Biochemist: The target is gp17, a tail completion protein from Sphingomonas, or possibly one domain of it. The binder is a nanobody, numbered sequentially along its chain.

Target: MSAGNWLVASVMAHLDENPALAPLRLFDFVPSRFSYPWAHVEDASLSAIDGAGVRGRVGTLAIQCRDAGERPTRLRTLVARLEEQMEALDPDLGEGWRLGGCALAGSRIVRGKDEWVARSVWAVRVFRVN

Starting binder: QVQLVETGGGLVQAGGSLRLSCATSGFTFSRYIAGWYRQAPGKERELVASIARKGSTYYADSVKGRFTISRDNAKNTISLEMNSLKPDDTAVYYCNINNRTSPDGQNWGQGTQVTVSS

Where is the site?

Structural biologist: Mainly on the target's helix, loop and strand from Asp16 to Phe27, with Arg33 and Arg81 nearby. The structures and the effect of every substitution are computed by a prediction model, not measured. Each step alters the template, the best binder so far, and the contact partners I name belong to the target.

Biochemist: What about phenylalanine in place of Lys54, histidine in place of Ser56 and tyrosine in place of Ser102?

Structural biologist: Lys54 and Ser56 graze target Glu17, Ser56 also brushes Pro19, and Ser102's backbone hydrogen-bonds to Arg25. The variant comes out far behind in the prediction. It has no reliable pose; three added rings may crowd the interface.

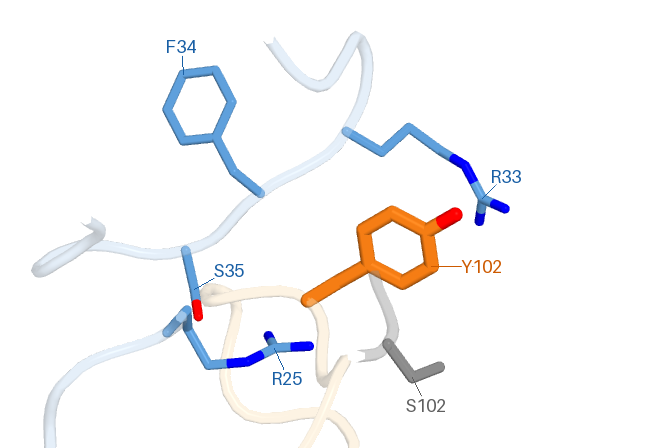
Tyrosine in place of Ser102, overlaid on the template's pose near target Arg25, Arg33, Phe34 and Ser35, with the old side chain gray, the new orange and the target blue. In every panel, a dashed line is a polar contact in that particular model; a bond that most other predictions lack is treated as absent in the text.

Biochemist: Leucine in place of Arg53, with glutamate in place of Arg100?

Structural biologist: Both arginines form salt bridges to target Asp16. Arg53 also pairs with Glu17, while Arg100 hydrogen-bonds to the loop's backbone. The change is predicted to be tolerated, about level with the template, which stays. Neither replacement holds a contact, but the pose shifts and binder Arg31 pairs with Asp16, perhaps compensating.

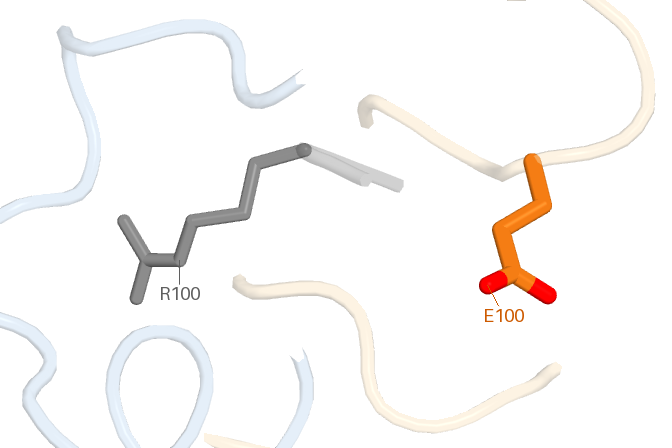
Glutamate in place of Arg100, with the old binder overlaid on the new pose.

Biochemist: Arginine in place of Ser56 and lysine in place of Pro103?

Structural biologist: Ser56 skims target Glu17 and Pro19; Pro103 rests on Phe27, its backbone bonding to Arg25. This pair is far inferior by the score. No dependable pose emerges. Lysine might be repelled by target Arg25 and Arg33, or arginine might be too large at 56.

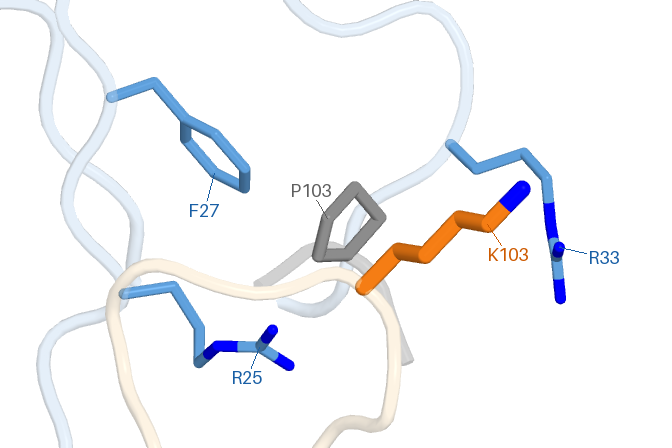
Lysine in place of Pro103, with target Arg25, Phe27 and Arg33.

Biochemist: Phenylalanine in place of Tyr58 and glutamate in place of Ile97?

Structural biologist: Tyr58 lies against target Pro19, Ala20 and Arg81, hydrogen-bonding to that arginine. Ile97 has no lasting contact. The variant comes out ahead in the prediction and becomes the template. Phe58 keeps the packing, so the hydroxyl seems dispensable. Glu97 stays out of contact, and the contacts don't explain the gain.

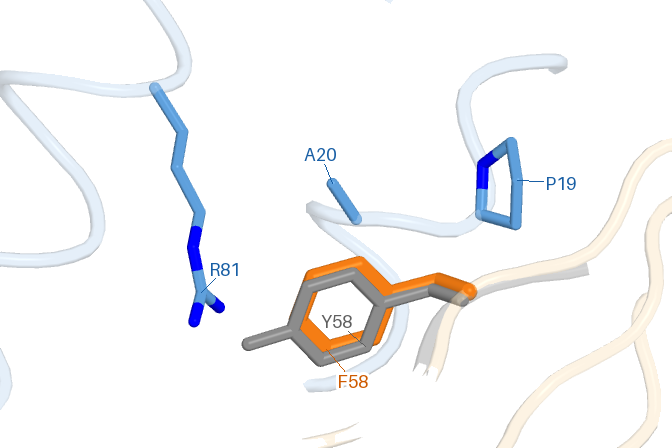
Phenylalanine in place of Tyr58, with target Pro19, Ala20 and Arg81.

Biochemist: Isoleucine in place of Phe58 and asparagine in place of Gly105?

Structural biologist: Phe58 covers that same patch, and Gly105 just reaches target Arg25. Together they are predicted to be severely damaging. The pose is uncertain. A branched side chain may not replace a flat ring, or the binder's CDR3 loop may need glycine's flexibility.

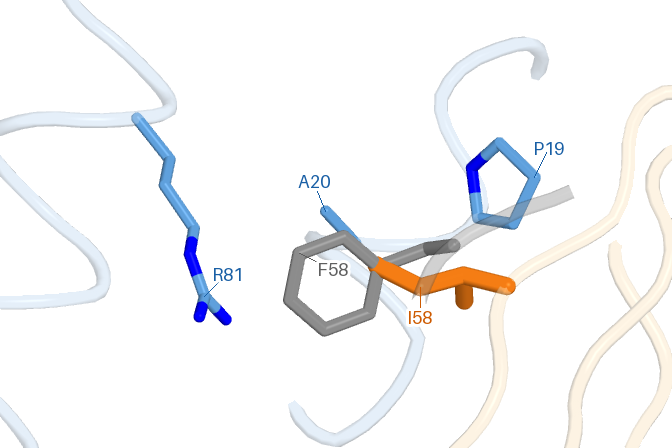
Isoleucine in place of Phe58, with target Pro19, Ala20 and Arg81.

Biochemist: Asparagine in place of Ser50, histidine in place of Phe58 and arginine in place of Gly105?

Structural biologist: Ser50 hydrogen-bonds to target Pro19's backbone, Phe58 packs on Pro19, and Gly105 grazes Arg25. The prediction puts this far behind. Without a trustworthy pose, I can only suggest that Pro19 prefers a compact serine and a nonpolar ring as neighbours.

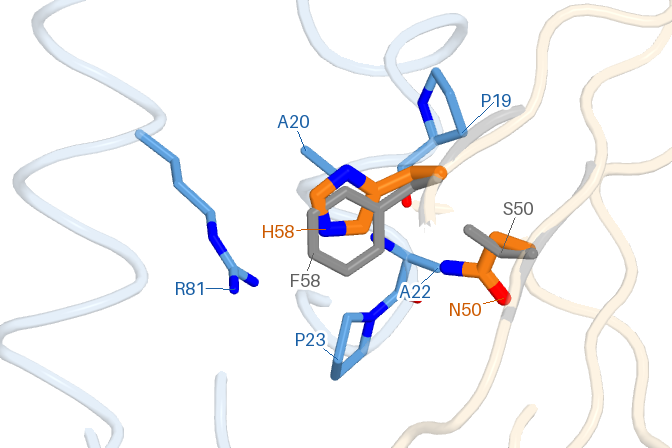
Histidine in place of Phe58 and asparagine in place of Ser50, overlaid on the template's pose near target Pro19, Ala20, Ala22, Pro23 and Arg81.

Biochemist: Isoleucine in place of Arg100 and phenylalanine in place of Gln106?

Structural biologist: Arg100 pairs with target Asp16 and bonds to several backbone groups; Gln106 brushes Arg25 and Ser35. By the score, the result is greatly inferior. Ile100 makes only a backbone bond to Arg25, Phe106 holds nothing, and binder Arg53 loses its salt bridges. Leaving Asp16 without a charged partner may be the cost.

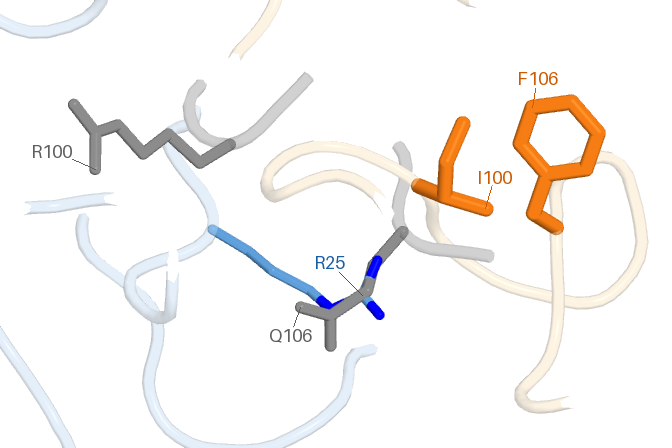
Isoleucine in place of Arg100 and phenylalanine in place of Gln106, with target Arg25 and the old binder overlaid on the new pose.

Biochemist: Glycine in place of Ser56, aspartate in place of Thr101 and glycine in place of Ser102?

Structural biologist: Ser56 skims target Glu17 and Pro19, Thr101 skims Met12, Asp16 and Leu26, and Ser102's backbone bonds to Arg25. The trio is predicted to be advantageous and is carried forward. Only Gly56 still grazes the target, at Pro19. However, binder Ile33 gains packing on Asp16, Ser50 on Pro19 and Arg100 on Met12, so added flexibility may let the loops settle closer.

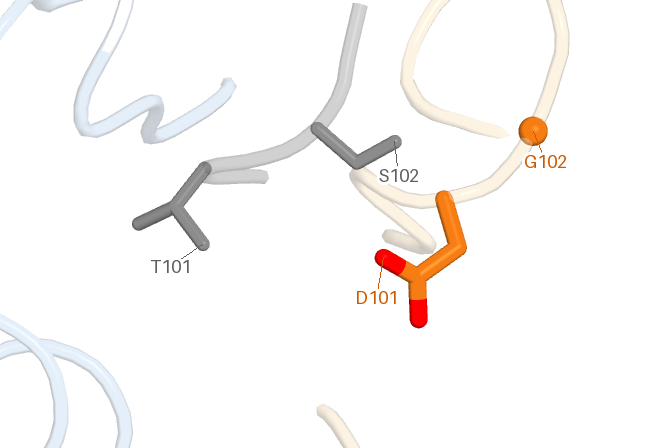
Aspartate in place of Thr101 and glycine in place of Ser102, with the old binder overlaid on the new pose.

Biochemist: Methionine in place of Phe58, isoleucine in place of Arg100 and tryptophan in place of Gln106?

Structural biologist: Phe58 sits on the target's Pro19 patch, Arg100 contacts Asp16, Met12 and Phe27, and Gln106 hydrogen-bonds to Arg25 and Ser35. This comes out far behind in the prediction. No firm pose appears; losing the ring and salt bridge together could explain it.

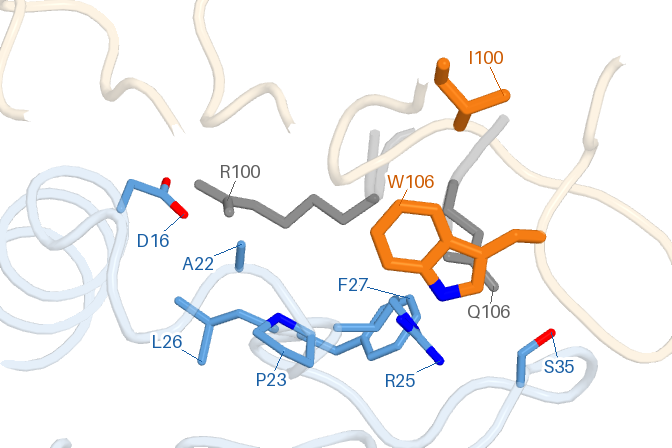
Isoleucine in place of Arg100 and tryptophan in place of Gln106, overlaid on the template's pose near target Asp16, Arg25, Phe27 and Ser35.

Biochemist: Glutamine in place of Ile51, tryptophan in place of Gly56 and tyrosine in place of Gly105?

Structural biologist: Ile51 and Gly56 lightly touch target Pro19, and Gly105 brushes Arg25 and Phe27. The variant is inferior by the score. Gln51 still grazes Pro19, Trp56 packs against it, and Tyr105 meets Phe27 and makes a backbone bond to Arg25. But binder Asn98, Asp104 and Gln106 lose polar contacts, suggesting the bulk displaces CDR3.

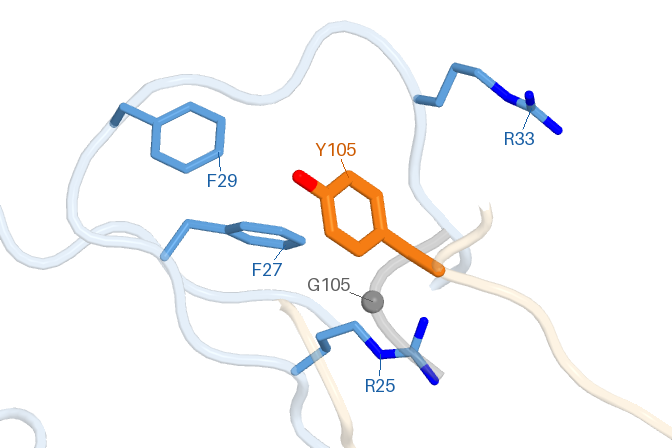
Tyrosine in place of Gly105, with target Arg25, Phe27, Phe29 and Arg33.

Biochemist: Methionine in place of Ser50, tyrosine in place of Lys54 and lysine in place of Arg100?

Structural biologist: Ser50 bonds to target Pro19's backbone, Lys54 leans on Glu17, and Arg100 pairs with Asp16. The predicted damage is large. The pose is unresolved. Lysine preserves the charge but lacks arginine's broad hydrogen-bonding head, though either other substitution could be responsible.

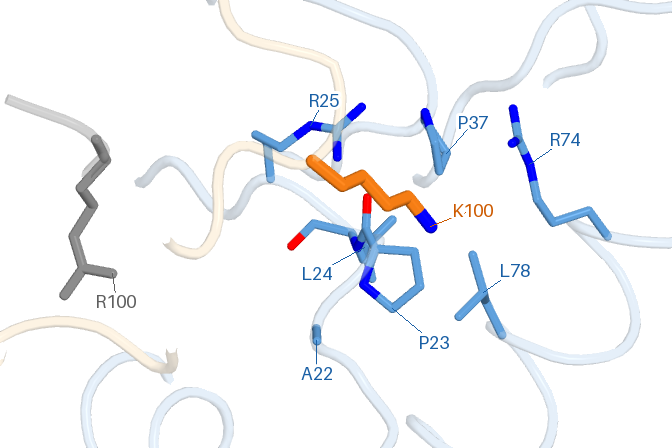
Lysine in place of Arg100, overlaid on the template's pose near target Ala22, Pro23, Leu24 and Arg25.

Biochemist: Arginine in place of Tyr32, threonine in place of Ile33 and valine in place of Phe58?

Structural biologist: Tyr32 grazes target Asp16, Ile33 packs on Asp16, Pro19 and Ala22, and Phe58 on Pro19, Ala20 and Arg81. The variant falls far behind in the prediction. It finds no convincing pose, perhaps because both hydrophobic residues around Pro19 shrink.

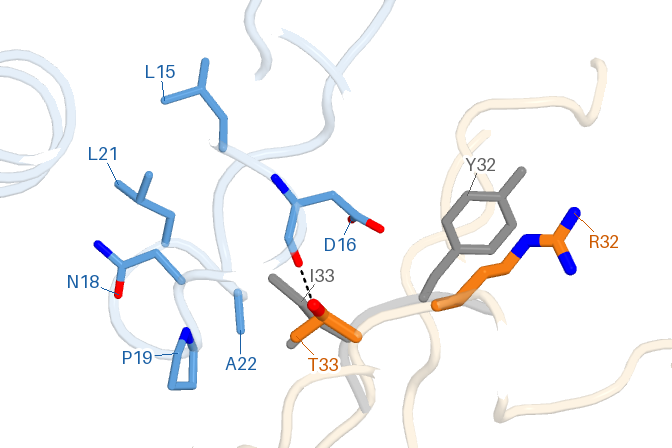
Threonine in place of Ile33 and arginine in place of Tyr32, with target Asp16, Pro19 and Ala22 among their neighbours.

Biochemist: Isoleucine in place of Thr28, and threonine in place of both Asp101 and Gln106?

Structural biologist: Only Gln106 has steady contacts, with target Arg25 and Ser35. This set is predicted to be very damaging. None of the replacements holds the target; binder Arg100 leaves Phe27, and Asp104 swaps Arg33 for Ser35. The effect may be indirect, through CDR3's shape.

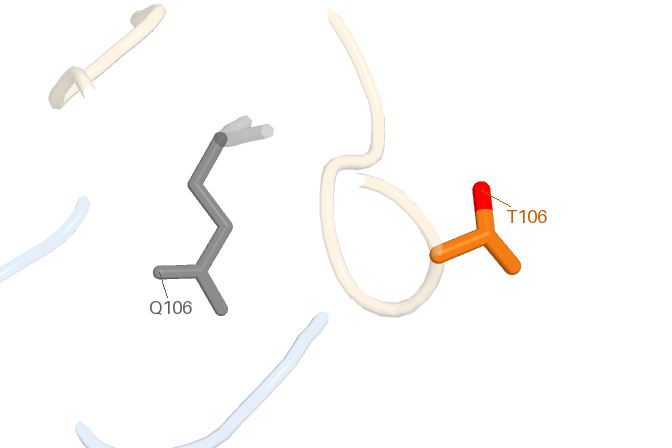
Threonine in place of Gln106, with the old binder overlaid on the new pose.

Biochemist: Serine in place of Gly56, valine in place of Asp104 and tryptophan in place of Gln106?

Structural biologist: Gly56 grazes target Pro19, Asp104 forms a salt bridge with Arg33, and Gln106 bonds to Arg25 and Ser35. The variant is superior by the score and becomes the template. Val104 and Trp106 make no steady contact, but the restored Ser56 packs on Pro19 and bonds to Glu17's backbone. Binder Asn98 and Arg100 gain bonds to the backbone of Leu24 and Leu26, respectively, which may outweigh the losses.

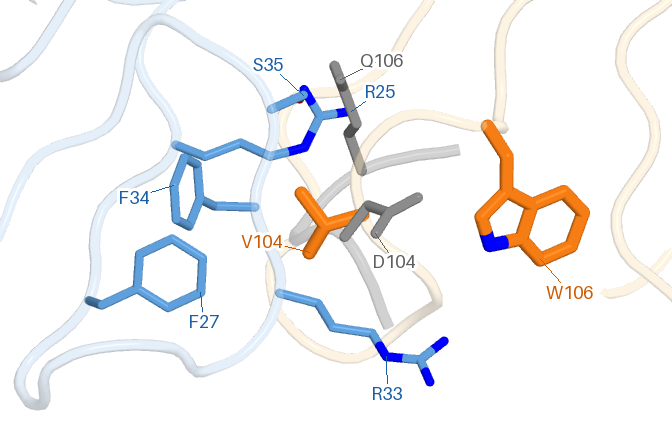
Valine in place of Asp104 and tryptophan in place of Gln106, with target Arg25, Phe27, Arg33, Phe34 and Ser35.

Biochemist: Proline in place of Ile33, tyrosine in place of Ala52 and isoleucine in place of Gly105?

Structural biologist: Ile33 and Ala52 flank target Pro19, with Ala52 also against Glu17, while Gly105 brushes Ser35. The prediction leaves this far behind. No credible pose results; proline may distort the binder's strand, and tyrosine may not fit alanine's space.

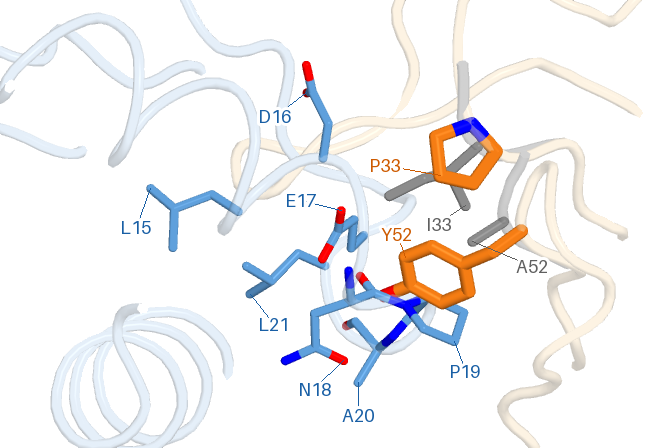
Tyrosine in place of Ala52 and proline in place of Ile33, overlaid on the template's pose near target Leu15 through Leu21.

Biochemist: Which design is best overall?

Structural biologist: The one carrying Phe58, Glu97, Asp101, Gly102, Val104 and Trp106. It comes out far ahead of the start, with a confidently predicted interface.

Final binder: QVQLVETGGGLVQAGGSLRLSCATSGFTFSRYIAGWYRQAPGKERELVASIARKGSTFYADSVKGRFTISRDNAKNTISLEMNSLKPDDTAVYYCNENNRDGPVGWNWGQGTQVTVSS

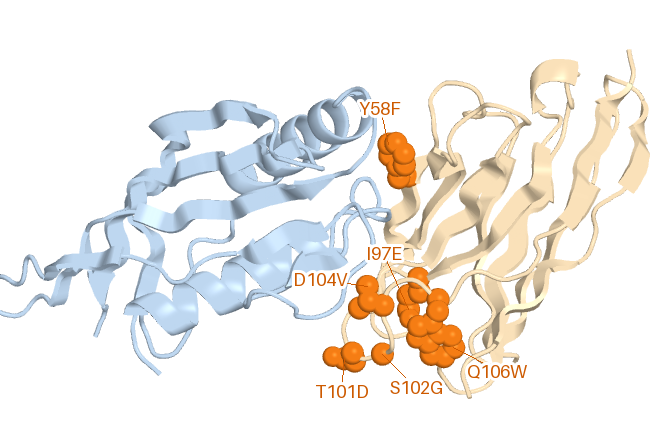
The final complex, target pale blue and binder pale orange, with side chains that differ from the start as orange spheres.

Biochemist: What does this target want from a binder?

Structural biologist: The predictions favor nonpolar packing on the target's Pro19 to Pro23 loop, from binder Ile33, Tyr37, Leu47 and a phenylalanine ring at 58. They favor small residues at 50, 52 and 56, where serines can bond to exposed target backbone. Binder Asn96, Asn98 and Asn99 supply hydrogen bonds along target Ala22 to Arg25. Target Asp16 appears to want a positive partner, here Arg100, which also packs on Met12 and Phe27.

The predictions argue against bulk at binder 56, replacing Gly105, or giving up Phe58 for aliphatic residues or histidine. Every step combines substitutions, so these preferences remain inferences, and real binding is unknown.